Shaping a nanobody against an Imm40 family immunity protein

The surface this nanobody covers is built from two helical stretches and a nearby loop of an Imm40 family immunity protein from an unclassified Luteibacter. It mixes small and medium hydrophobic side chains with aspartates, histidines and a few basic residues.

The target sequence, which may be one domain of the protein, is: MTLPSAYDDLLLNKGFSLSERFGIADIALRREDALVGADLLLHAGCVILGGDVYFKDGEHLSLAYANWFTDRKEGEDLADFVLRSHAHTVAYIANFPENAHHEALFSLVTPST

The starting nanobody is: QVKLEESGGGLVQAGRSLRLSCAASEHISSDTTVGWFRQAPGKERESVAVITSIRGIISYADSVKGRFTISRDNAKKTLYLQMNSLKPEDTAVYYCAAQSVSDPDKPSWGQGTQVTVSS

Co-folded model of the target and the binder:
Amino acid sequence: MTLPSAYDDLLLNKGFSLSERFGIADIALRREDALVGADLLLHAGCVILGGDVYFKDGEHLSLAYANWFTDRKEGEDLADFVLRSHAHTVAYIANFPENAHHEALFSLVTPST
Amino acid sequence: QVKLEESGGGLVQAGRSLRLSCAASEHISSDTTVGWFRQAPGKERESVAVITSIRGIISYADSVKGRFTISRDNAKKTLYLQMNSLKPEDTAVYYCAAQSVSDPDKPSWGQGTQVTVSS
């Protein structure tokens, strides 16, 4: 499953690298950009397996110790799984609590990542 | 759970147009992703055109961009797919789908409508 170029561009232009602080070869997105990313993945027929949450306070990144995941149900066809995993992701990201001191960042996990 | 019913399929010559309709049993709110999917024989169901929940972003499969247009009429509780410049590779059963964010357990599907494009 190949990620869409628009998604790669979103990560490049809007993302926060997790490699320097955490040694993780991944990128996190602000809430609004993560919602754009979820829609781009749905458009490409890509499942969102879940994601991880980080906090940004100025230039400092820290772990939020929060995640979500969507497991494929036994016998679930791909179209069902794509739609359901997108819905779970959007619900989680849109409803994740923030406070005045910490901005939430979201990394999205796909089968290709 | 909303019930969906597709109509408008049929046999058409390549290059011609067809318009599909999907009637919903109740109003579908903006917290629900709606769209058209298709399944050709021996293939998995694939996305054709989608309007995403909350943001309402319209997207199309690369194979149909510029030829197909998704739209909706909330007063009639109906989702449409305008299919122009049809090709034999568009031959499939077309399904409409709805997936709520507030109850994300399982999407709703219509029964499907057959579209057959002859060369």

Residues are numbered sequentially along each chain, not by an antibody scheme. All structures here, and all verdicts on whether a mutation helps, harms or preserves binding, come from computation rather than measurement.

At the start, the binder's CDR2 lies against the target helix carrying L35, V36, D39 and H43. CDR3 follows the other helix from D80 to A91 and reaches the loop residue K73, while the binder's framework residues F37, R45 and W109 gather around target A79. Each round mutates the best design so far, called the template, and is compared with it.

Round 1 tries V50Y in CDR2, which is predicted to destabilize the complex. The valine only grazes target L42, and with tyrosine the binder cannot be placed reliably. The ring may be too large for this spot, but there is no trustworthy structure to confirm that. The starting design remains the template.

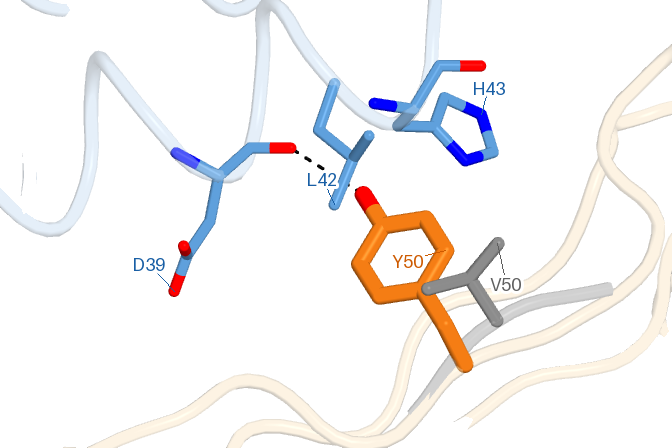
V50Y near target D39, L42 and H43, with the old side chain in gray, the new one in orange and the target's residues in blue. The close-ups each come from a single predicted structure, whose polar contacts are dashed; the text follows the consensus of the predictions, so the two can differ.

Round 2 makes T33V in CDR1, and predicted binding is essentially unchanged. The threonine brushes target L42, L83 and H86, whereas the similarly shaped but nonpolar valine rests against A87. Binder S47 gains hydrogen bonds to L42 and H43, while binder T52 loses its hold on D39. These changes may cancel, and the mutation is not kept.

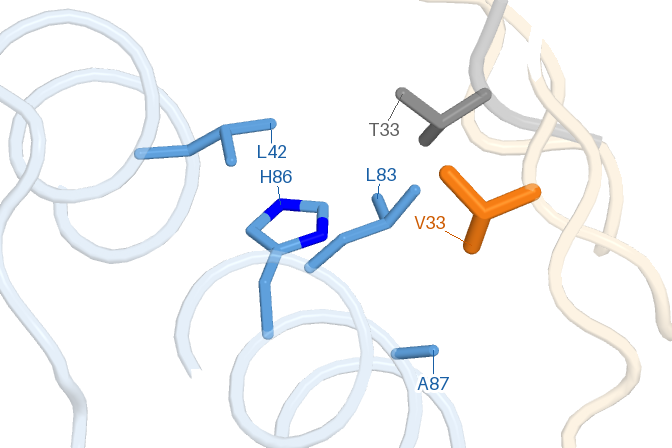
T33V with target L42, L83, H86 and A87.

With I57M in round 3, the modelled interface improves. This CDR2 isoleucine hardly reaches target D39, but methionine lies against both D39 and L40. Its longer, flexible chain probably spans a gap that the branched isoleucine cannot. I57M enters the template.

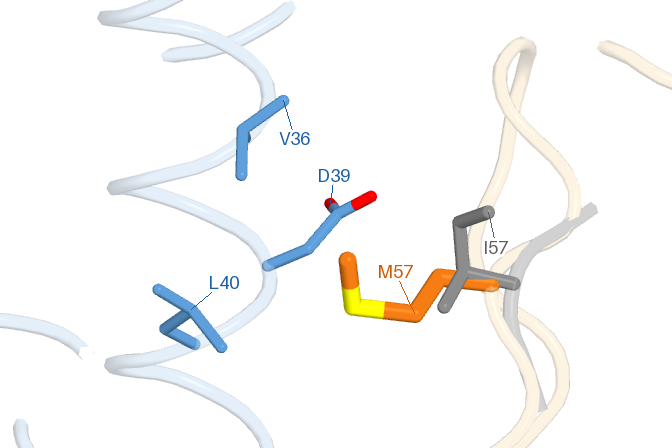
I57M with target V36, D39 and L40.

Round 4 tests T32I in CDR1, and predicted binding is weaker. The threonine has no lasting contact with the target, and the mutant yields no dependable binding arrangement. The contacts offer no explanation, and the template stands.

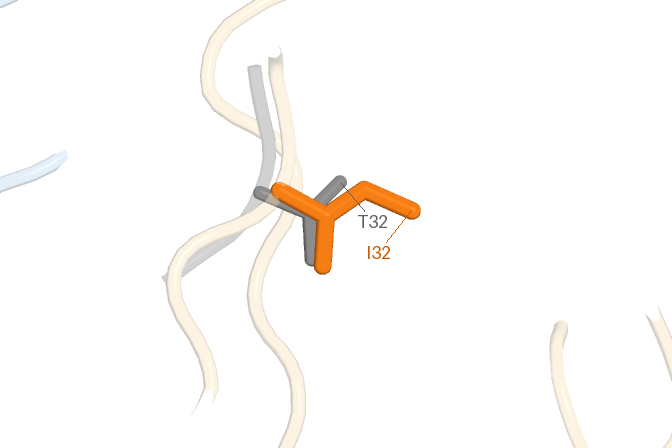
T32I, with no target residue close enough to be drawn.

In round 5, P104V in CDR3 is predicted to stabilize the complex. Valine touches the same target residues as proline, A87 and H88. Binder V101 now also meets A87, although M57 slips off L40. Removing proline's ring may let the loop settle more comfortably on the helix. The template takes on P104V.

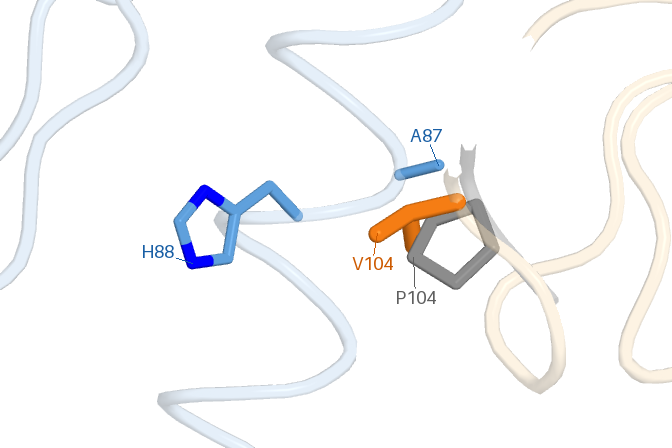
P104V with target A87 and H88.

Round 6 combines T32I/S53A, and the modelled interface improves greatly. Position 32 has no stable target contact before or after, and alanine at CDR2 position 53 gives up the serine's glancing contacts with target D39, H86 and V90. Binder T52 gains contact with H86, while V101 leaves A91. The benefit may be indirect, through loop shape. T32I alone was unfavorable on an earlier template, but S53A is never tested alone, so the credit belongs to the pair. Both are carried forward.

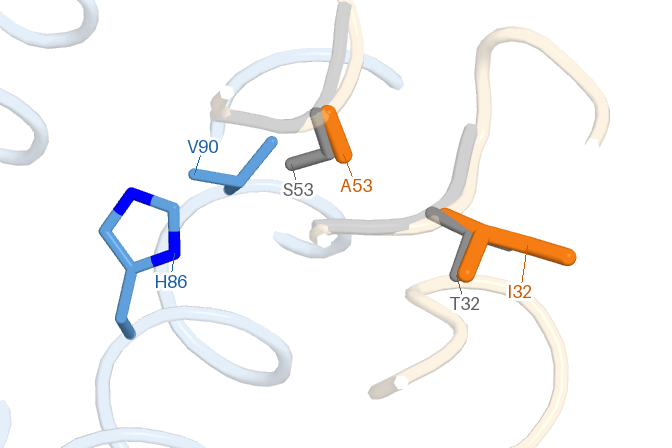
T32I/S53A with target H86 and V90.

Round 7 returns to T33V, and predicted binding is much weaker. The valine only skims target H86, without the A87 contact it made in round 2. Binder V50, R55 and M57 find new contacts, but F37 leaves target A79, I54 leaves V90 and R55 leaves V36. A mutation that was neutral earlier is costly here, perhaps because the neighboring positions 32 and 53 have changed. It is discarded.

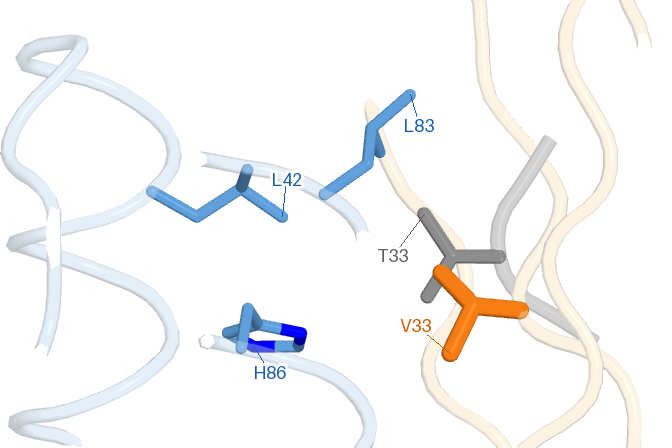
T33V with target L42, L83 and H86.

V101P, in round 8, is predicted to destabilize the complex severely. This CDR3 valine covers target A87 and V90, while proline meets only A91. Binder Q99 loses R84 and D105 loses its salt bridge to K73, although R45 gains one to D77. Proline restricts the backbone and may pull the loop out of register with the helix. The template keeps V101.

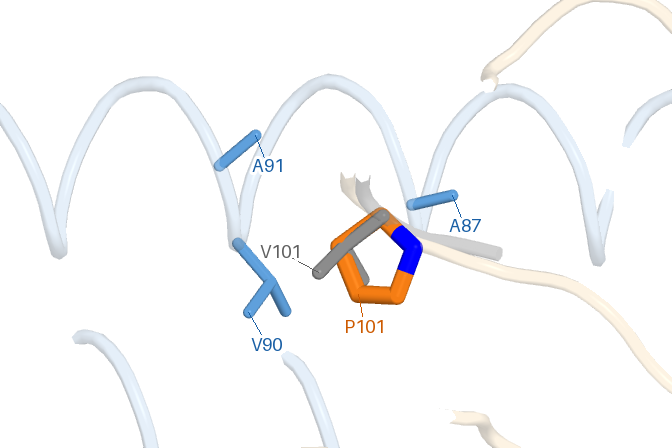
V101P with target A87, V90 and A91.

Round 9 pairs T33V/Q99V, and the modelled interface deteriorates sharply. V33 makes only faint contact with target H86 and A87. In CDR3, V99 retains the glutamine's contacts with L83 and A87 but not R84. The salt bridge from binder D105 to K73 also disappears. T33V alone does great harm on this template, so the result says little about Q99V. Neither is kept.

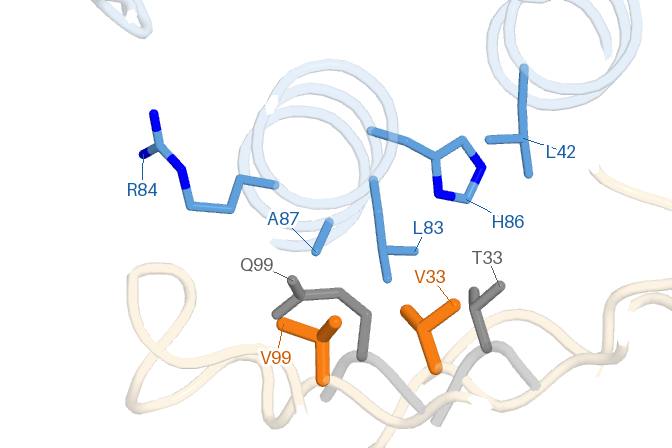
T33V/Q99V with target L42, L83, R84, H86 and A87.

Round 10 introduces T52L in CDR2, and predicted binding is far weaker. The threonine hydrogen-bonds to target D39 and leans on H86. Leucine still touches D39 but has no hydroxyl to offer, and binder R55 loses its salt bridge to the same aspartate. Replacing the carboxylate's polar partners with a hydrophobic neighbor is a plausible cause. T52 stays.

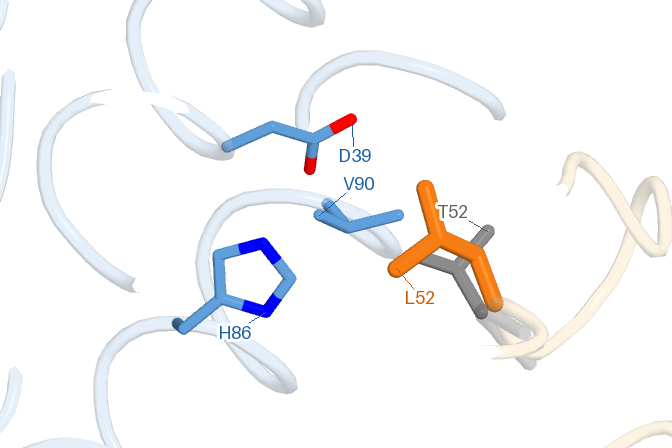
T52L with target D39, H86 and V90, the old binder laid onto the new pose.

In round 11, A97W/V101I in CDR3 is predicted to destabilize the complex greatly. Tryptophan presses against target L83, which alanine scarcely reaches, and I101 trades A87 and V90 for A91. Binder Q99 loses L83 and R84, and D105 loses its backbone hydrogen bond with K73, despite a new salt bridge from R45 to D80. The added bulk may displace the loop, though neither mutation can be blamed alone. Both are dropped.

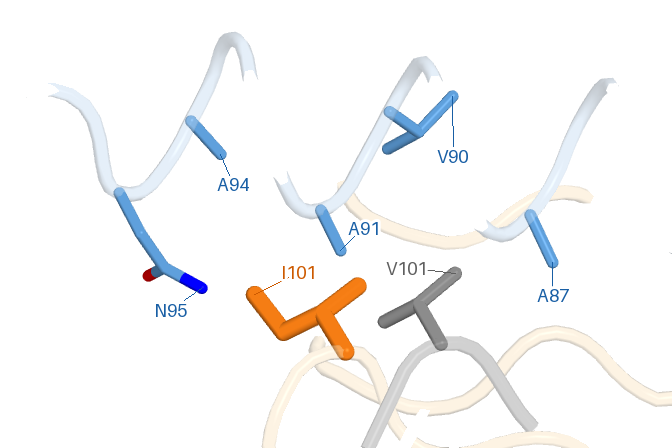
V101I with target A87, V90, A91, A94 and N95.

Round 12 makes Q99V/K106R in CDR3, and predicted binding is stronger. V99 presents a compact hydrophobic surface to target L83 and A87 and releases R84. The lysine at 106 lightly touches K73 and R84, whereas arginine has no persistent target contact. Binder D105 switches its salt bridge from K73 to R84, R45 gains one to D77, and V101 moves from A87 and V90 to A91. The rearranged charge pairs may explain the gain, which cannot be assigned to either mutation. Both join the template.

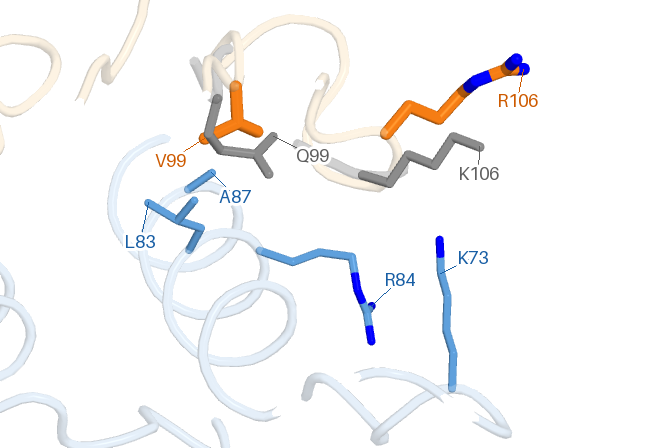
Q99V/K106R with target K73, L83, R84 and A87.

With S59W/D105N in round 13, the modelled interface deteriorates badly. Tryptophan at CDR2 position 59 contacts target H43, as serine does. N105 preserves the backbone hydrogen bond with K73 but, being neutral, cannot form the salt bridge to R84. Binder R45 also leaves A79. Lost charge, added bulk or both could be responsible, and the pair is rejected.

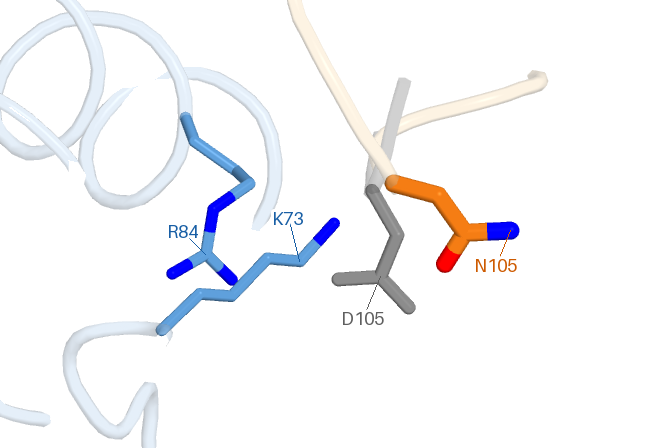
D105N with target K73 and R84.

Round 14 tries S59T, which is predicted to leave the stability of the complex about the same. Threonine keeps the hydroxyl, adds a methyl group and sits against target H43 as before. The template retains serine.

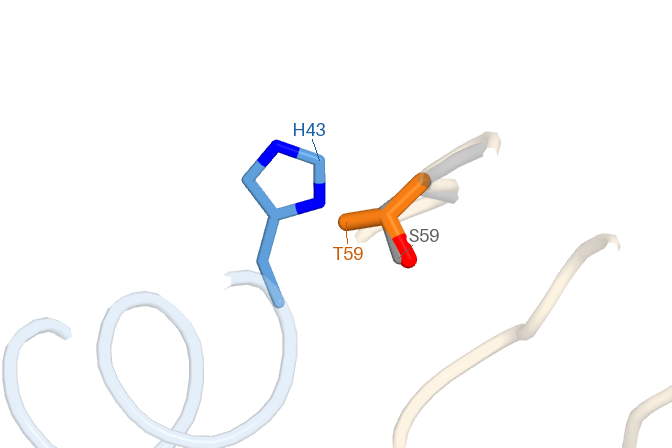
S59T with target H43.

Round 15 brings T52K/S59R, and predicted binding is much weaker. The original residues contact target D39, H86 and H43, but the mutant has no credible placement to compare. Positive charges near an aspartate may look attractive, yet these long side chains may not fit where short ones sat. Neither is adopted.

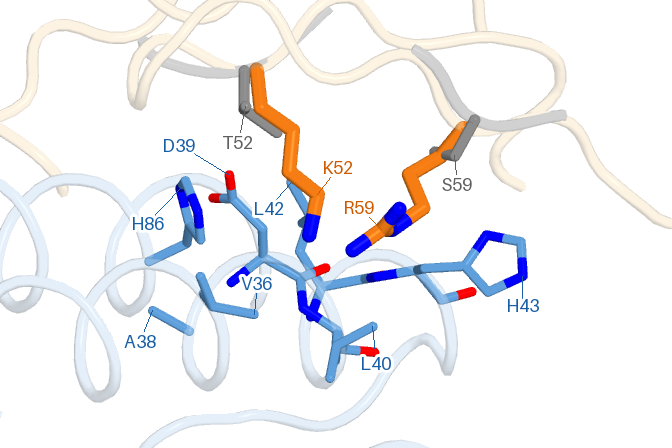
T52K/S59R with target V36, A38, D39, L40, L42, H43 and H86, the variant laid onto the earlier design's pose.

In round 16, R55Y/S59L in CDR2 is predicted to destabilize the complex markedly. Tyrosine keeps the arginine's contacts with target L35 and V36 and adds E32, but forfeits the salt bridge to D39. Leucine touches D39 as well as H43. As in round 10, the aspartate loses a charged partner and acquires a nonpolar neighbor, which may outweigh the contacts gained elsewhere. The template is unchanged.

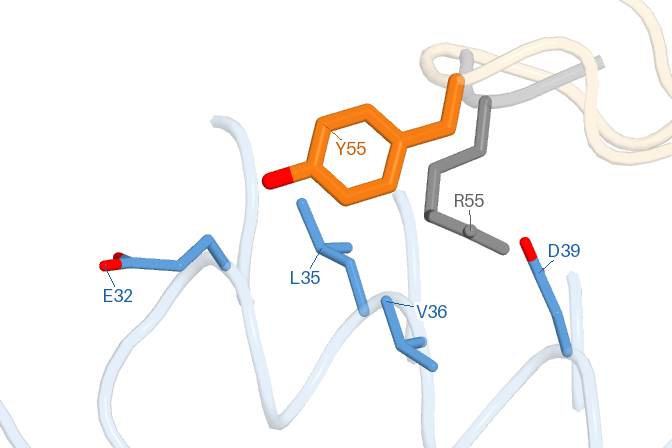
R55Y with target E32, L35, V36 and D39.

Round 17 tests S59D, and the modelled interface deteriorates. Aspartate still meets target H43, and binder V50 and M57 now touch that histidine too, so the contacts do not account for the decline. A negative charge may be unwelcome so near target D39. Serine stays.

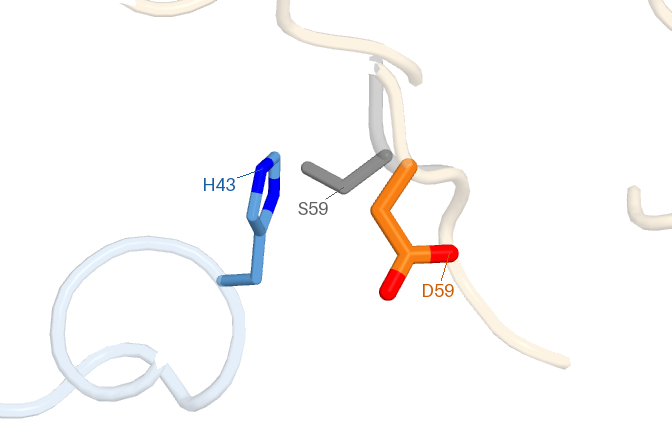
S59D with target H43.

Round 18 makes A53N/V99A, and predicted binding is weaker. Asparagine loses the alanine's faint contact with target V90, and A99 keeps L83 but not A87. The binder shifts, bringing its I32 onto A87, V90 and A91 while breaking the F37 contact with A79, the R45 salt bridge to D77 and the T52 hydrogen bond to D39. Either mutation could drive the shift, and neither is kept.

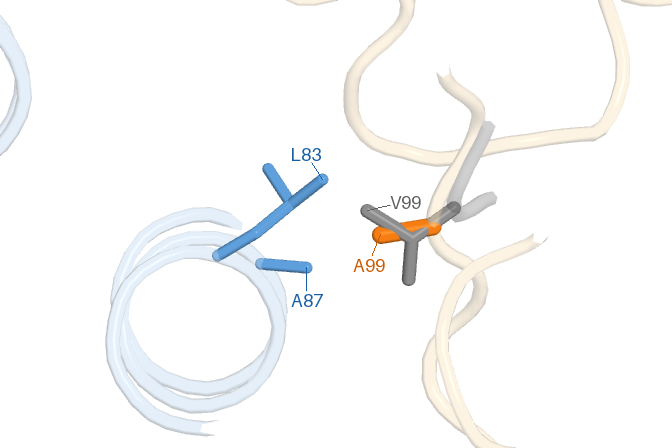
V99A with target L83 and A87.

The best design overall is the template from round 12, carrying T32I/S53A/I57M/Q99V/P104V/K106R. Its predicted binding is far stronger than that of the starting design, and its interface is modelled with confidence.

Its sequence is: QVKLEESGGGLVQAGRSLRLSCAASEHISSDITVGWFRQAPGKERESVAVITAIRGMISYADSVKGRFTISRDNAKKTLYLQMNSLKPEDTAVYYCAAVSVSDVDRPSWGQGTQVTVSS

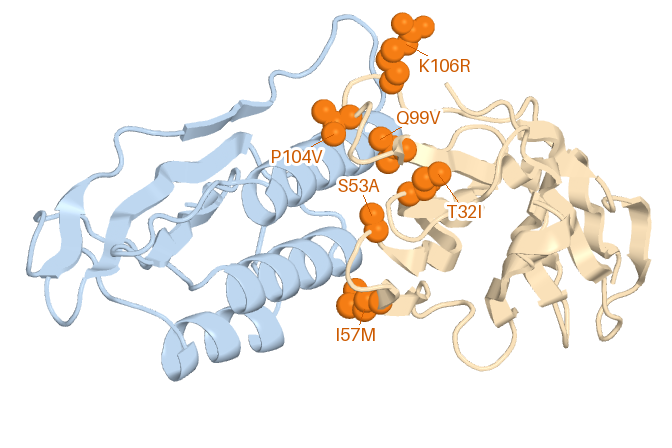
The whole final complex, with the target in pale blue, the binder in pale orange and the side chains that differ from the start as orange spheres.

Around target D39, the predictions favor a short hydrogen-bonding residue at binder position 52, an arginine at 55 that pairs with the aspartate while covering L35 and V36, and a flexible methionine at 57. Facing target H43, serine or threonine suits position 59. Aspartate there fares worse, as does every design with a large residue there, though those all carry a second mutation.

Along the other target helix, the predictions favor compact hydrophobic side chains, with binder valines at 99, 101 and 104 covering L83, A87, H88 and A91. The framework's F37 and W109 rest on A79 and L83, and W109 hydrogen-bonds to D80. Complementary charges border this patch, binder R45 with target D77 and binder D105 with target R84. Isoleucine at 32 and alanine at 53 are favored together, although they make little direct contact.

The predictions argue against tyrosine at binder position 50, proline at 101, valine at 33 once positions 32 and 53 have changed, and swapping the polar partners of target D39 for hydrophobic ones. On this surface, a close fit with well-matched polar groups appears to matter more than added bulk.